Our target is a TusA-family sulfurtransferase from the bacterium Neokomagataea, shown here as a sequence that may be only one domain of the protein. Proteins of this family are small and help pass sulfur from one molecule to another inside the cell.

Target sequence: MKENEIHTIDIRDKKCPMTTVYIRTKFDSIDAGDKLEIILKGHETRKNVQEMLRFIPCIVVKDFDVYMDDNSFSGLIEKE

Where on it does the binder sit? Mostly on one helix, whose residues P17, M18, T20, V21, Y22, R24, T25, K26, D28 and S29 face the binder. M52 and F55, from a second helix, add a greasy patch, and the loop residues K14, D31 and I56 complete the site. It is a mixed surface: nonpolar ground at P17, V21, M52, F55 and I56, with charges at K14, R24, K26, D28 and D31.

The binder is a three-helix miniprotein of 75 residues.

Starting binder sequence: SIAFMLALLNLSKNFVRAAMKAKSKKERRRIIREFKRKFRKIKKKFVSPKAVRRDVKEFEELMKETFAEIAAKKQ

The two are predicted to dock like this:
């Protein structure tokens, strides 16, 4: 039986619209049932990514919450 | 804009699908060239020429990294 994995993508140094491309490419490369932690920076990027996730076949396991004191946030999604 | 975001989501999905099927260095190079062209077209509709060039280069590096990750996973 295959064990599900938790992957991480850190996009704190990326800007829109490249954030969309980075997240989607990583999401499509992981297996169904795997989880993806997304680390991002800034309130605008957080809102844009939250909207984008509505169009991806994922379950939001943990909504974005404060990650570090650099205005960053971490969220966790699961692939279908 | 929503249209721009959806175009990029679809492009990324199609790239990964093609990348998963690639069997050779020649095929990987063809896919990179194809998706650079598609990405450039999308960006030209929505952003300045300078931003297009920078972002196309960044997308190319992401595609190369994605191929490396796929190869490592198959081990």
């Amino acid at each position: 039986m295959k064990e599900n994995e938790i992957h991480t993508i850190d996009i704190r140094d990326k800007k829109c619209p490249m954030t969309t491309v980075y997240i989607r490419t990583k999401f499509d490369s992981i297996d169904a049932g795997d989880k993806l932690e997304i680390i991002l920076k800034g309130h605008e990027t957080r809102k844009n990514v939250q909207e984008m996730l509505r169009f991806i076949p994922c379950i939001v396991v943990k909504d974005f919450d404060v990650y570090m004191d650099d205005n960053s946030f971490s969220g966790l999604i699961e692939k279908e | 804009s929503i249209a721009f975001m959806l175009a990029l989501l679809n492009l990324s999905k199609n790239f990964v699908r093609a990348a998963m099927k690639a069997k050779s260095k020649k095929e990987r190079r063809r896919i990179i060239r194809e998706f650079k062209r598609k990405f450039r077209k999308i960006k030209k509709k929505f952003v300045s020429p300078k931003a297009v060039r920078r972002d196309v280069k960044e997308f190319e590096e992401l595609m190369k990294e994605t191929f490396a990750e796929i190869a490592a996973k198959k081990q």

How does it meet that surface? Its first helix lays F4, M5, L6, L8 and L9 over the nonpolar ground, then S12, K13, V16 and M20 along the target's R24, T25, D28 and S29. Its third helix brings D55, E58, F59, L62, T66, E69 and K73, with E58 pairing with the target's K14, E69 with K26 and K73 with D31. From the second helix, only F39 reaches the target, at M18. Everything said here about structure and binding is computed, not measured. Each variant is compared with the template, the best design so far, which changes only when a variant outperforms it.

What happens if the first helix takes two swaps at once, S12→H and F15→Q? The variant underperforms the template badly in silico, so the template stays. In the template, the binder's S12 sits against the target's R24, and F15 only grazes T25. The model of the variant is too uncertain to show where H12 and Q15 go. Perhaps the bulkier H12 crowds R24, but the two swaps cannot be separated.

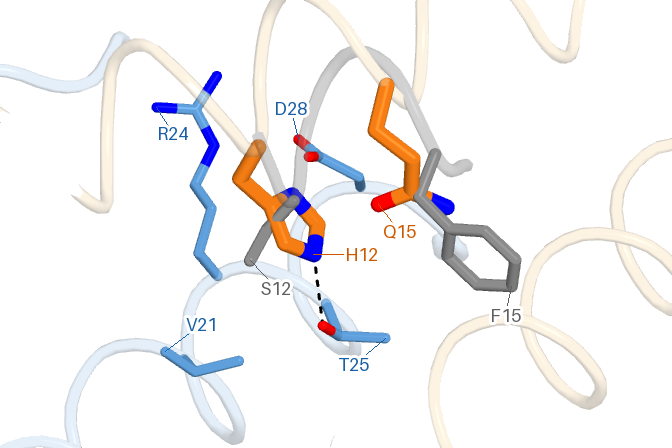
Binder swaps S12→H and F15→Q near the target's V21, R24, T25 and D28, with old side chains gray, new ones orange and target residues blue. The close-ups each come from a single predicted structure, whose polar contacts are dashed; the description keeps to bonds found in a majority of the models.

Can a swap matter where the binder does not touch the target? Take A51→Q, on the third helix. This variant outperforms the template in silico, by a plain margin, and becomes the new template. Neither A51 nor Q51 has a steady contact with the target, so the interface does not explain the gain. Any benefit is presumably indirect, for instance if the polar Q51 suits a position facing water.

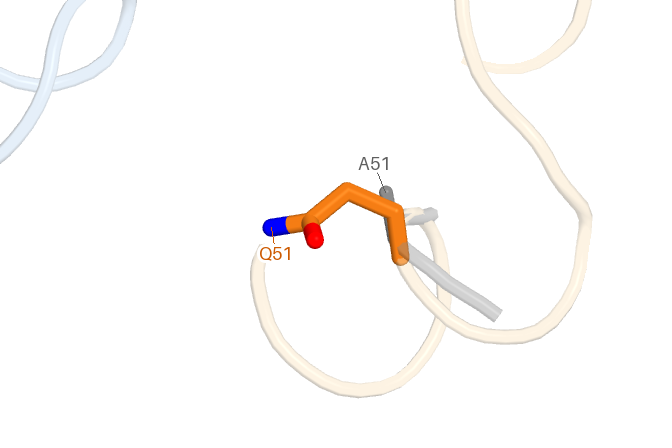
The binder swap A51→Q on the third helix, with no target residue close enough to be drawn.

Must position 8 be greasy? Try L8→H. The variant performs on a par with the template in silico, and the template is kept. L8 lies against the target's P17 and V21, and H8 lies against the same two. A histidine is often uncharged and has a flat ring, which may be why this nonpolar spot accepts it.

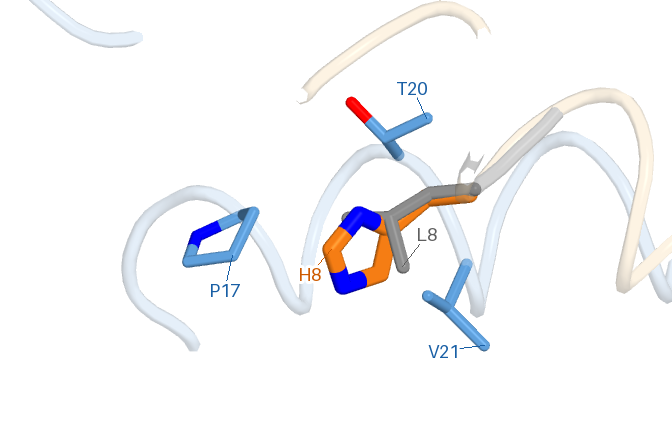
The binder swap L8→H beside the target's P17, T20 and V21.

And what if charge arrives at two greasy positions together, through F4→R and L9→E? That variant underperforms in silico, and the template holds. R4 still leans on the target's P17, as F4 does. L9 touches T20, R24, M52 and I56, while E9 keeps the first three and loses I56. A likely reason is that charged side chains are a poor match for nonpolar neighbors, though the pair does not say which swap costs more.

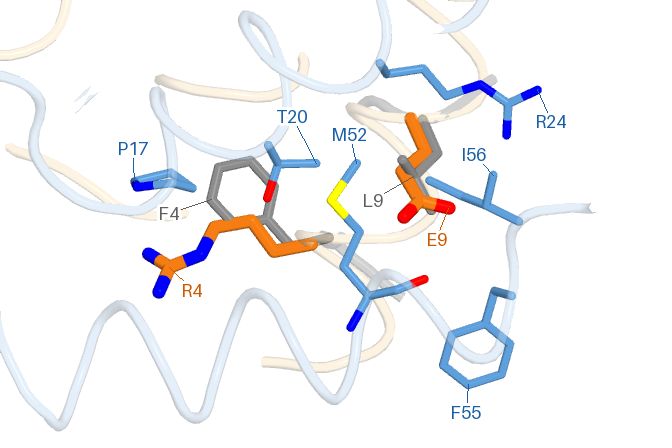
Binder swaps F4→R and L9→E, with the target's P17, T20, R24, M52, F55 and I56.

Suppose S12 becomes greasy while an acid on the third helix gets shorter: S12→L with E58→D. The result underperforms by a wide margin in silico, so nothing carries forward. L12 actually gains a contact, touching the target's V21 as well as R24. D58 keeps M18 but loses Y22, including the hydrogen bond E58 makes there. Elsewhere, L8 lets go of P17 and K13 of R24. The shorter acid may simply not reach as far, but S12→L could be just as costly.

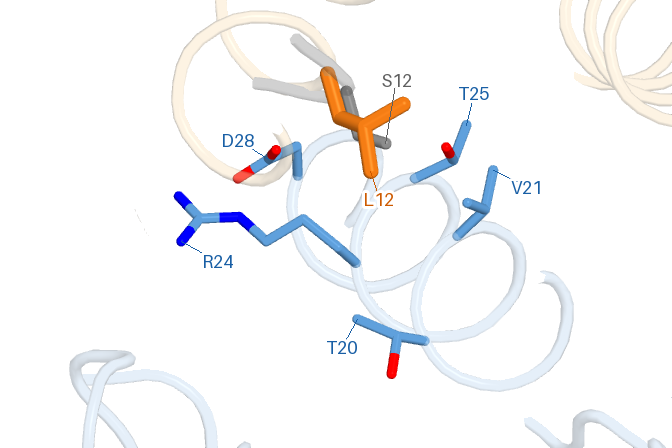
The binder swap S12→L near the target's T20, V21, R24, T25 and D28.

Do the binder's charges at 13 and 69 matter? Here K13→A removes one and E69→K reverses the other. The variant underperforms in silico, and the template remains. K13 sits along the target's R24 and D28, whereas A13 hardly reaches either. E69 forms a salt bridge with the target's K26, but K69 puts a positive charge next to another. M20 also loses S29. That repulsion is a plausible cost, as is the lost reach at 13, and the two are not separated.

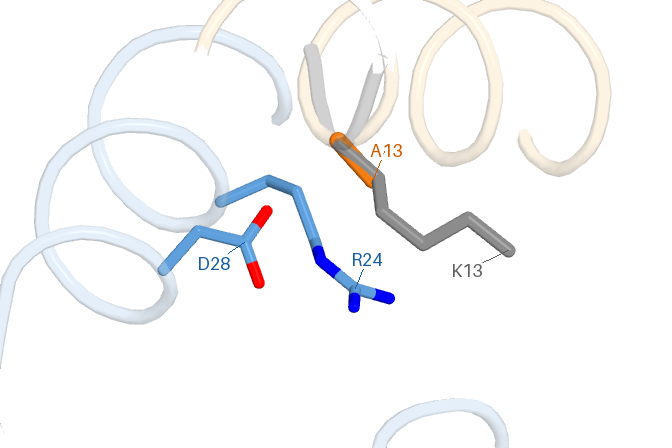
The binder swap K13→A facing the target's R24 and D28.

Is there room for a large ring at position 16, and for a charge at 39? V16→Y and F39→E ask both at once. The variant falls far short of the template in silico and is dropped. V16 nestles against the target's T25, D28 and S29, and F39 against M18. No reliable placement emerges for Y16 or E39, so the contacts cannot say what goes wrong. Y16 may be too big, or E39 may be ill-suited to nonpolar M18.

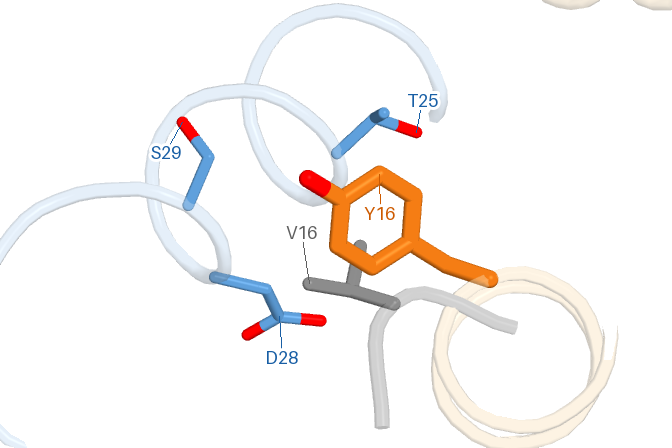
The binder swap V16→Y by the target's T25, D28 and S29.

K13 lies between a positive and a negative target residue, so which charge belongs there? K13→D, made alone, tests the negative one. It underperforms the template badly in silico, and K13 stays. D13 does gain a salt bridge with the target's R24, but it also brings its negative charge close to D28. The repulsion from D28 probably outweighs the attraction to R24.

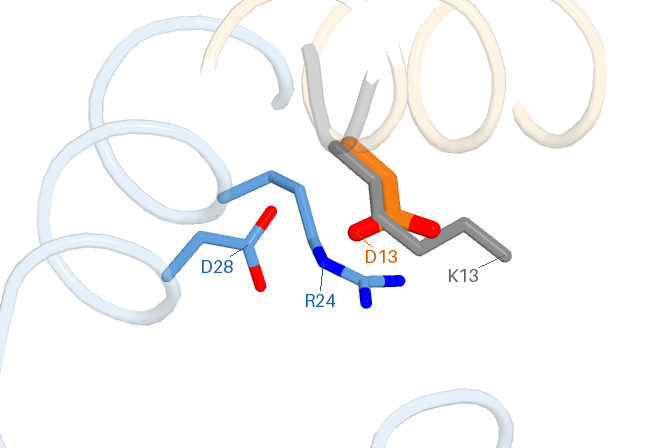
The binder swap K13→D between the target's R24 and D28.

If H8 is tolerated, is lysine? L8→K, again a single swap, gives the answer: the variant underperforms heavily in silico, and L8 remains. Yet the contact list looks respectable. K8's side chain hydrogen-bonds to the backbone of the target's P17 and still touches V21, while I2 gains F55 and S12 gains a hydrogen bond to T25. The likely problem is a full positive charge held against nonpolar ground, which an often neutral histidine can avoid.

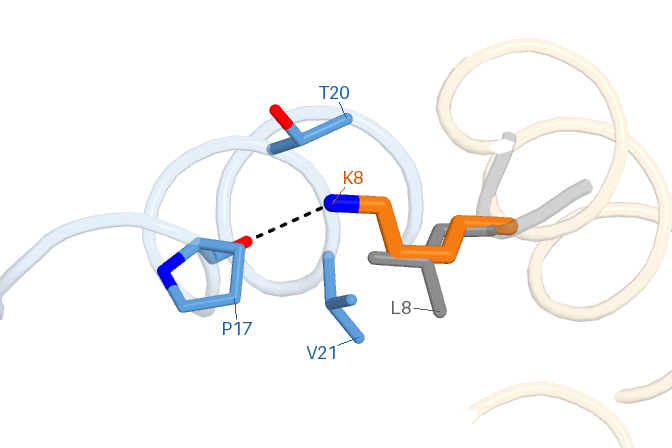
The binder swap L8→K beside the target's P17, T20 and V21.

What do D55 and F59 contribute on the third helix? D55→S and F59→L trim them together. The variant underperforms in silico, and the template is unchanged. S55 only grazes the target's M18, where D55 rests firmly, and L59 has just a loose hold on M18 and V21, where F59 sits solidly on V21. M20 loses S29, and the binder's R54 now lies near the target's K15, positive beside positive. Smaller side chains probably fill this area less well, though neither swap can be blamed alone.

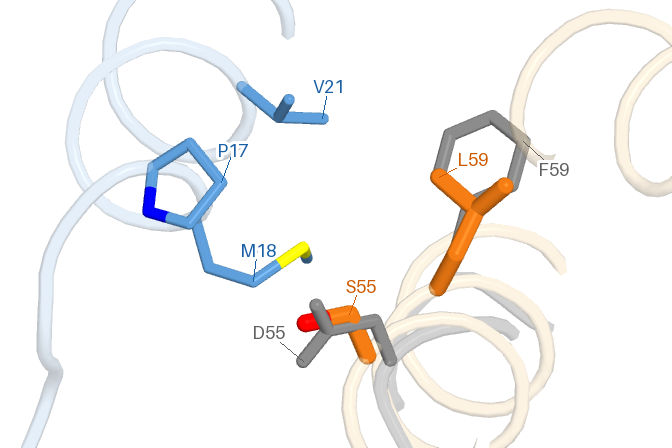
Binder swaps D55→S and F59→L, with the target's P17, M18 and V21.

Could two of the greasy anchors become more polar, with L9→H and F59→T? This variant underperforms by a large margin in silico, and both anchors stay. L9 touches the target's T20, R24, M52 and I56, and F59 touches V21. The variant's own contacts cannot be read with confidence. Lost nonpolar surface is the natural suspect, shared between the two swaps.

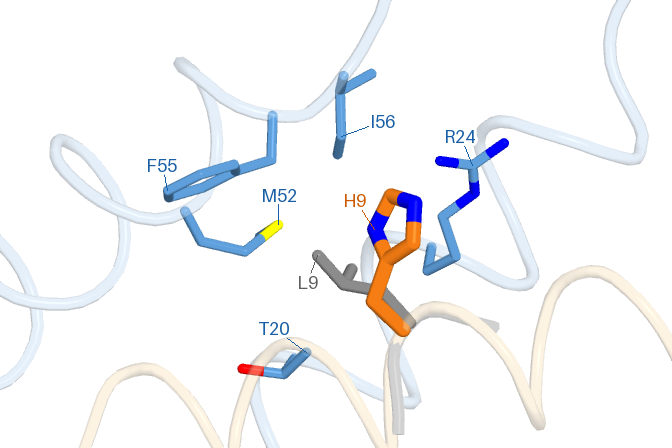
The binder swap L9→H among the target's T20, R24, M52, F55 and I56.

What if greasy residues are merely exchanged for other greasy ones, I2→L and L62→M? Even so, the variant underperforms in silico, and the template stands. L2 gains the target's F55, a contact I2 lacks. M62 keeps Y22 and T25 but gives up V21, which L62 also covers. Losing V21 may cost more than F55 returns, but the pair leaves that open.

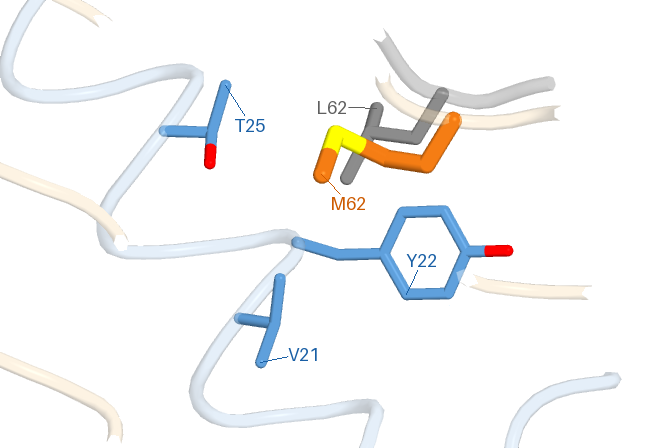
The binder swap L62→M near the target's V21, Y22 and T25.

Is any positive charge good enough at position 13? K13→R keeps the charge, and Q51→E comes along with it. The variant and the template are level in silico, so the template is not replaced. R13 still touches the target's R24 and D28, though its charge sits close to that of R24. E51, like Q51, has no steady target contact. Keeping a positive charge near D28 plausibly keeps position 13 working.

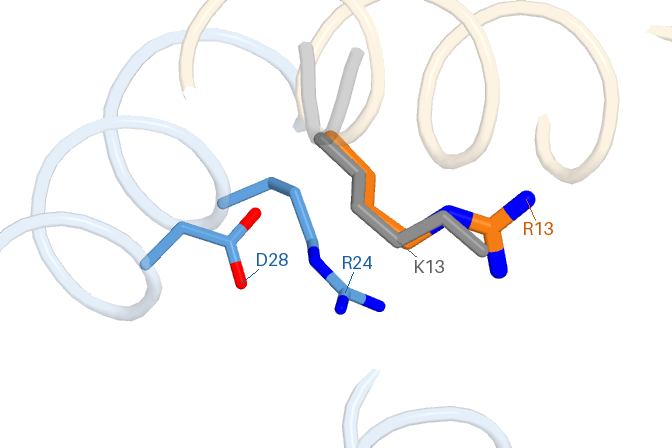
The binder swap K13→R facing the target's R24 and D28.

Would more grease along the middle of the first helix help, with S12→L and V16→I? The variant underperforms severely in silico, and S12 and V16 are retained. S12 normally meets the target's R24, and V16 meets T25, D28 and S29. Where L12 and I16 settle is unclear. Added bulk beside polar and charged residues is a reasonable suspicion, no more.

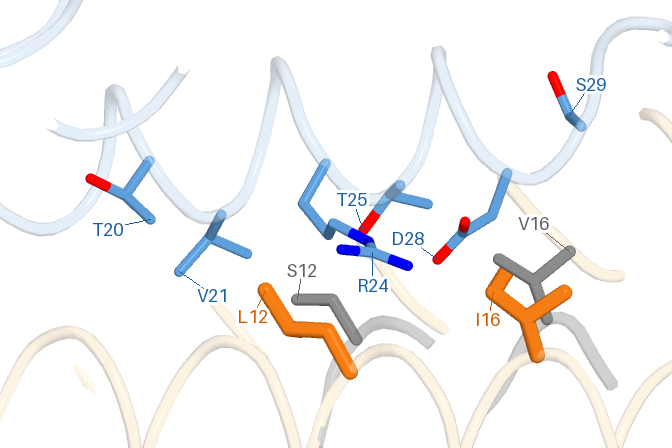
Binder swaps S12→L and V16→I along the target's T20, V21, R24, T25, D28 and S29.

Now K13→R returns, this time with F39→I on the second helix: what does that pairing do? It outperforms the template by a wide margin in silico, and both swaps are carried forward. R13 touches the target's R24 and D28, just as K13 does. I39 makes only slight contact with M18, less than F39. The listed contacts therefore do not account for the gain, and neither swap can claim it. Perhaps the smaller I39 suits the binder's own packing.

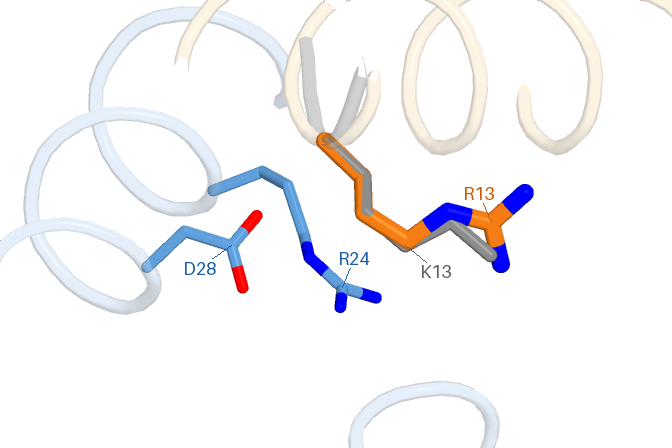
The binder swap K13→R beside the target's R24 and D28.

With R13, I39 and Q51 in the template, can the third helix take E58→D and F59→L? The variant underperforms the template badly in silico, so neither swap is kept. D58 holds its salt bridge with the target's K14 but loses M18 and Y22. L59 only skims M18, V21 and Y22. K73's side chain gains a hydrogen bond to the backbone of S29, while R13 loses D28, M20 loses S29 and L62 loses V21. Two shorter side chains probably leave the surface less well covered.

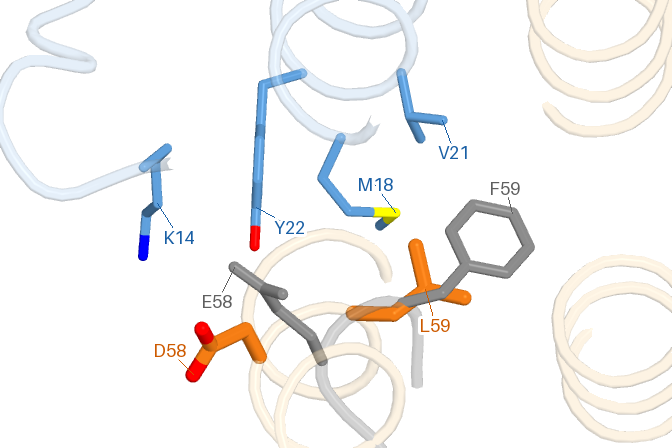
Binder swaps E58→D and F59→L, with the target's K14, M18, V21 and Y22.

So which design leads at the end? It is the starting binder with K13→R, F39→I and A51→Q, and it outperforms the start by a wide margin in silico.

Final binder sequence: SIAFMLALLNLSRNFVRAAMKAKSKKERRRIIREFKRKIRKIKKKFVSPKQVRRDVKEFEELMKETFAEIAAKKQ

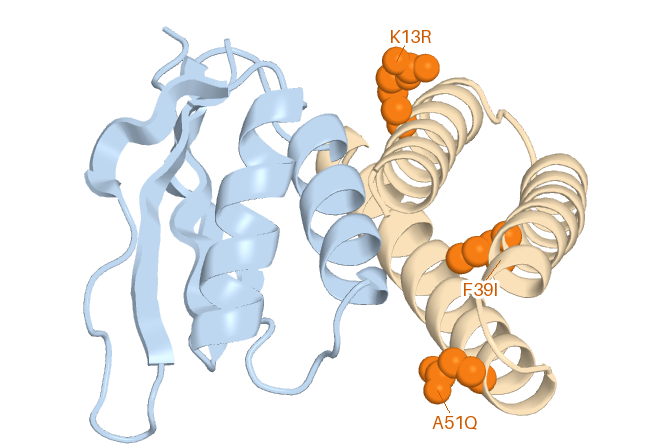
The whole final complex, with the target pale blue, the binder pale orange and the side chains that differ from the start as orange spheres.

What, then, does this target want from a binder? The predictions favor a greasy face on the first helix, with F4, M5, L6, L8 and L9 over P17, V21, M52, F55 and I56. Position 8 gives the clearest lesson: histidine is tolerated there, lysine is not. Charge or polarity at 9 also looks unwelcome, although it is only seen alongside other swaps.

Farther along, position 13 favors a positive side chain near the target's D28. Aspartate fails there on its own, and arginine appears only in variants that match or beat the template. Positions 12 and 16 seem to favor the modest S12 and V16, since every larger replacement does badly, but always in company.

On the third helix, the predictions favor keeping D55, E58, F59 and L62 against M18, Y22 and V21, again with the doubt that paired swaps bring. E69 and K73 suit the target's K26 and D31 by opposite charge, and a lysine at 69 puts like charges together. Finally, look beyond the contacts. Q51 helps without touching the target, and I39 belongs to the most successful pair while touching it less. What to avoid, then, is charge buried against the nonpolar patch, like charges face to face, and the assumption that more contacts mean a better predicted binder.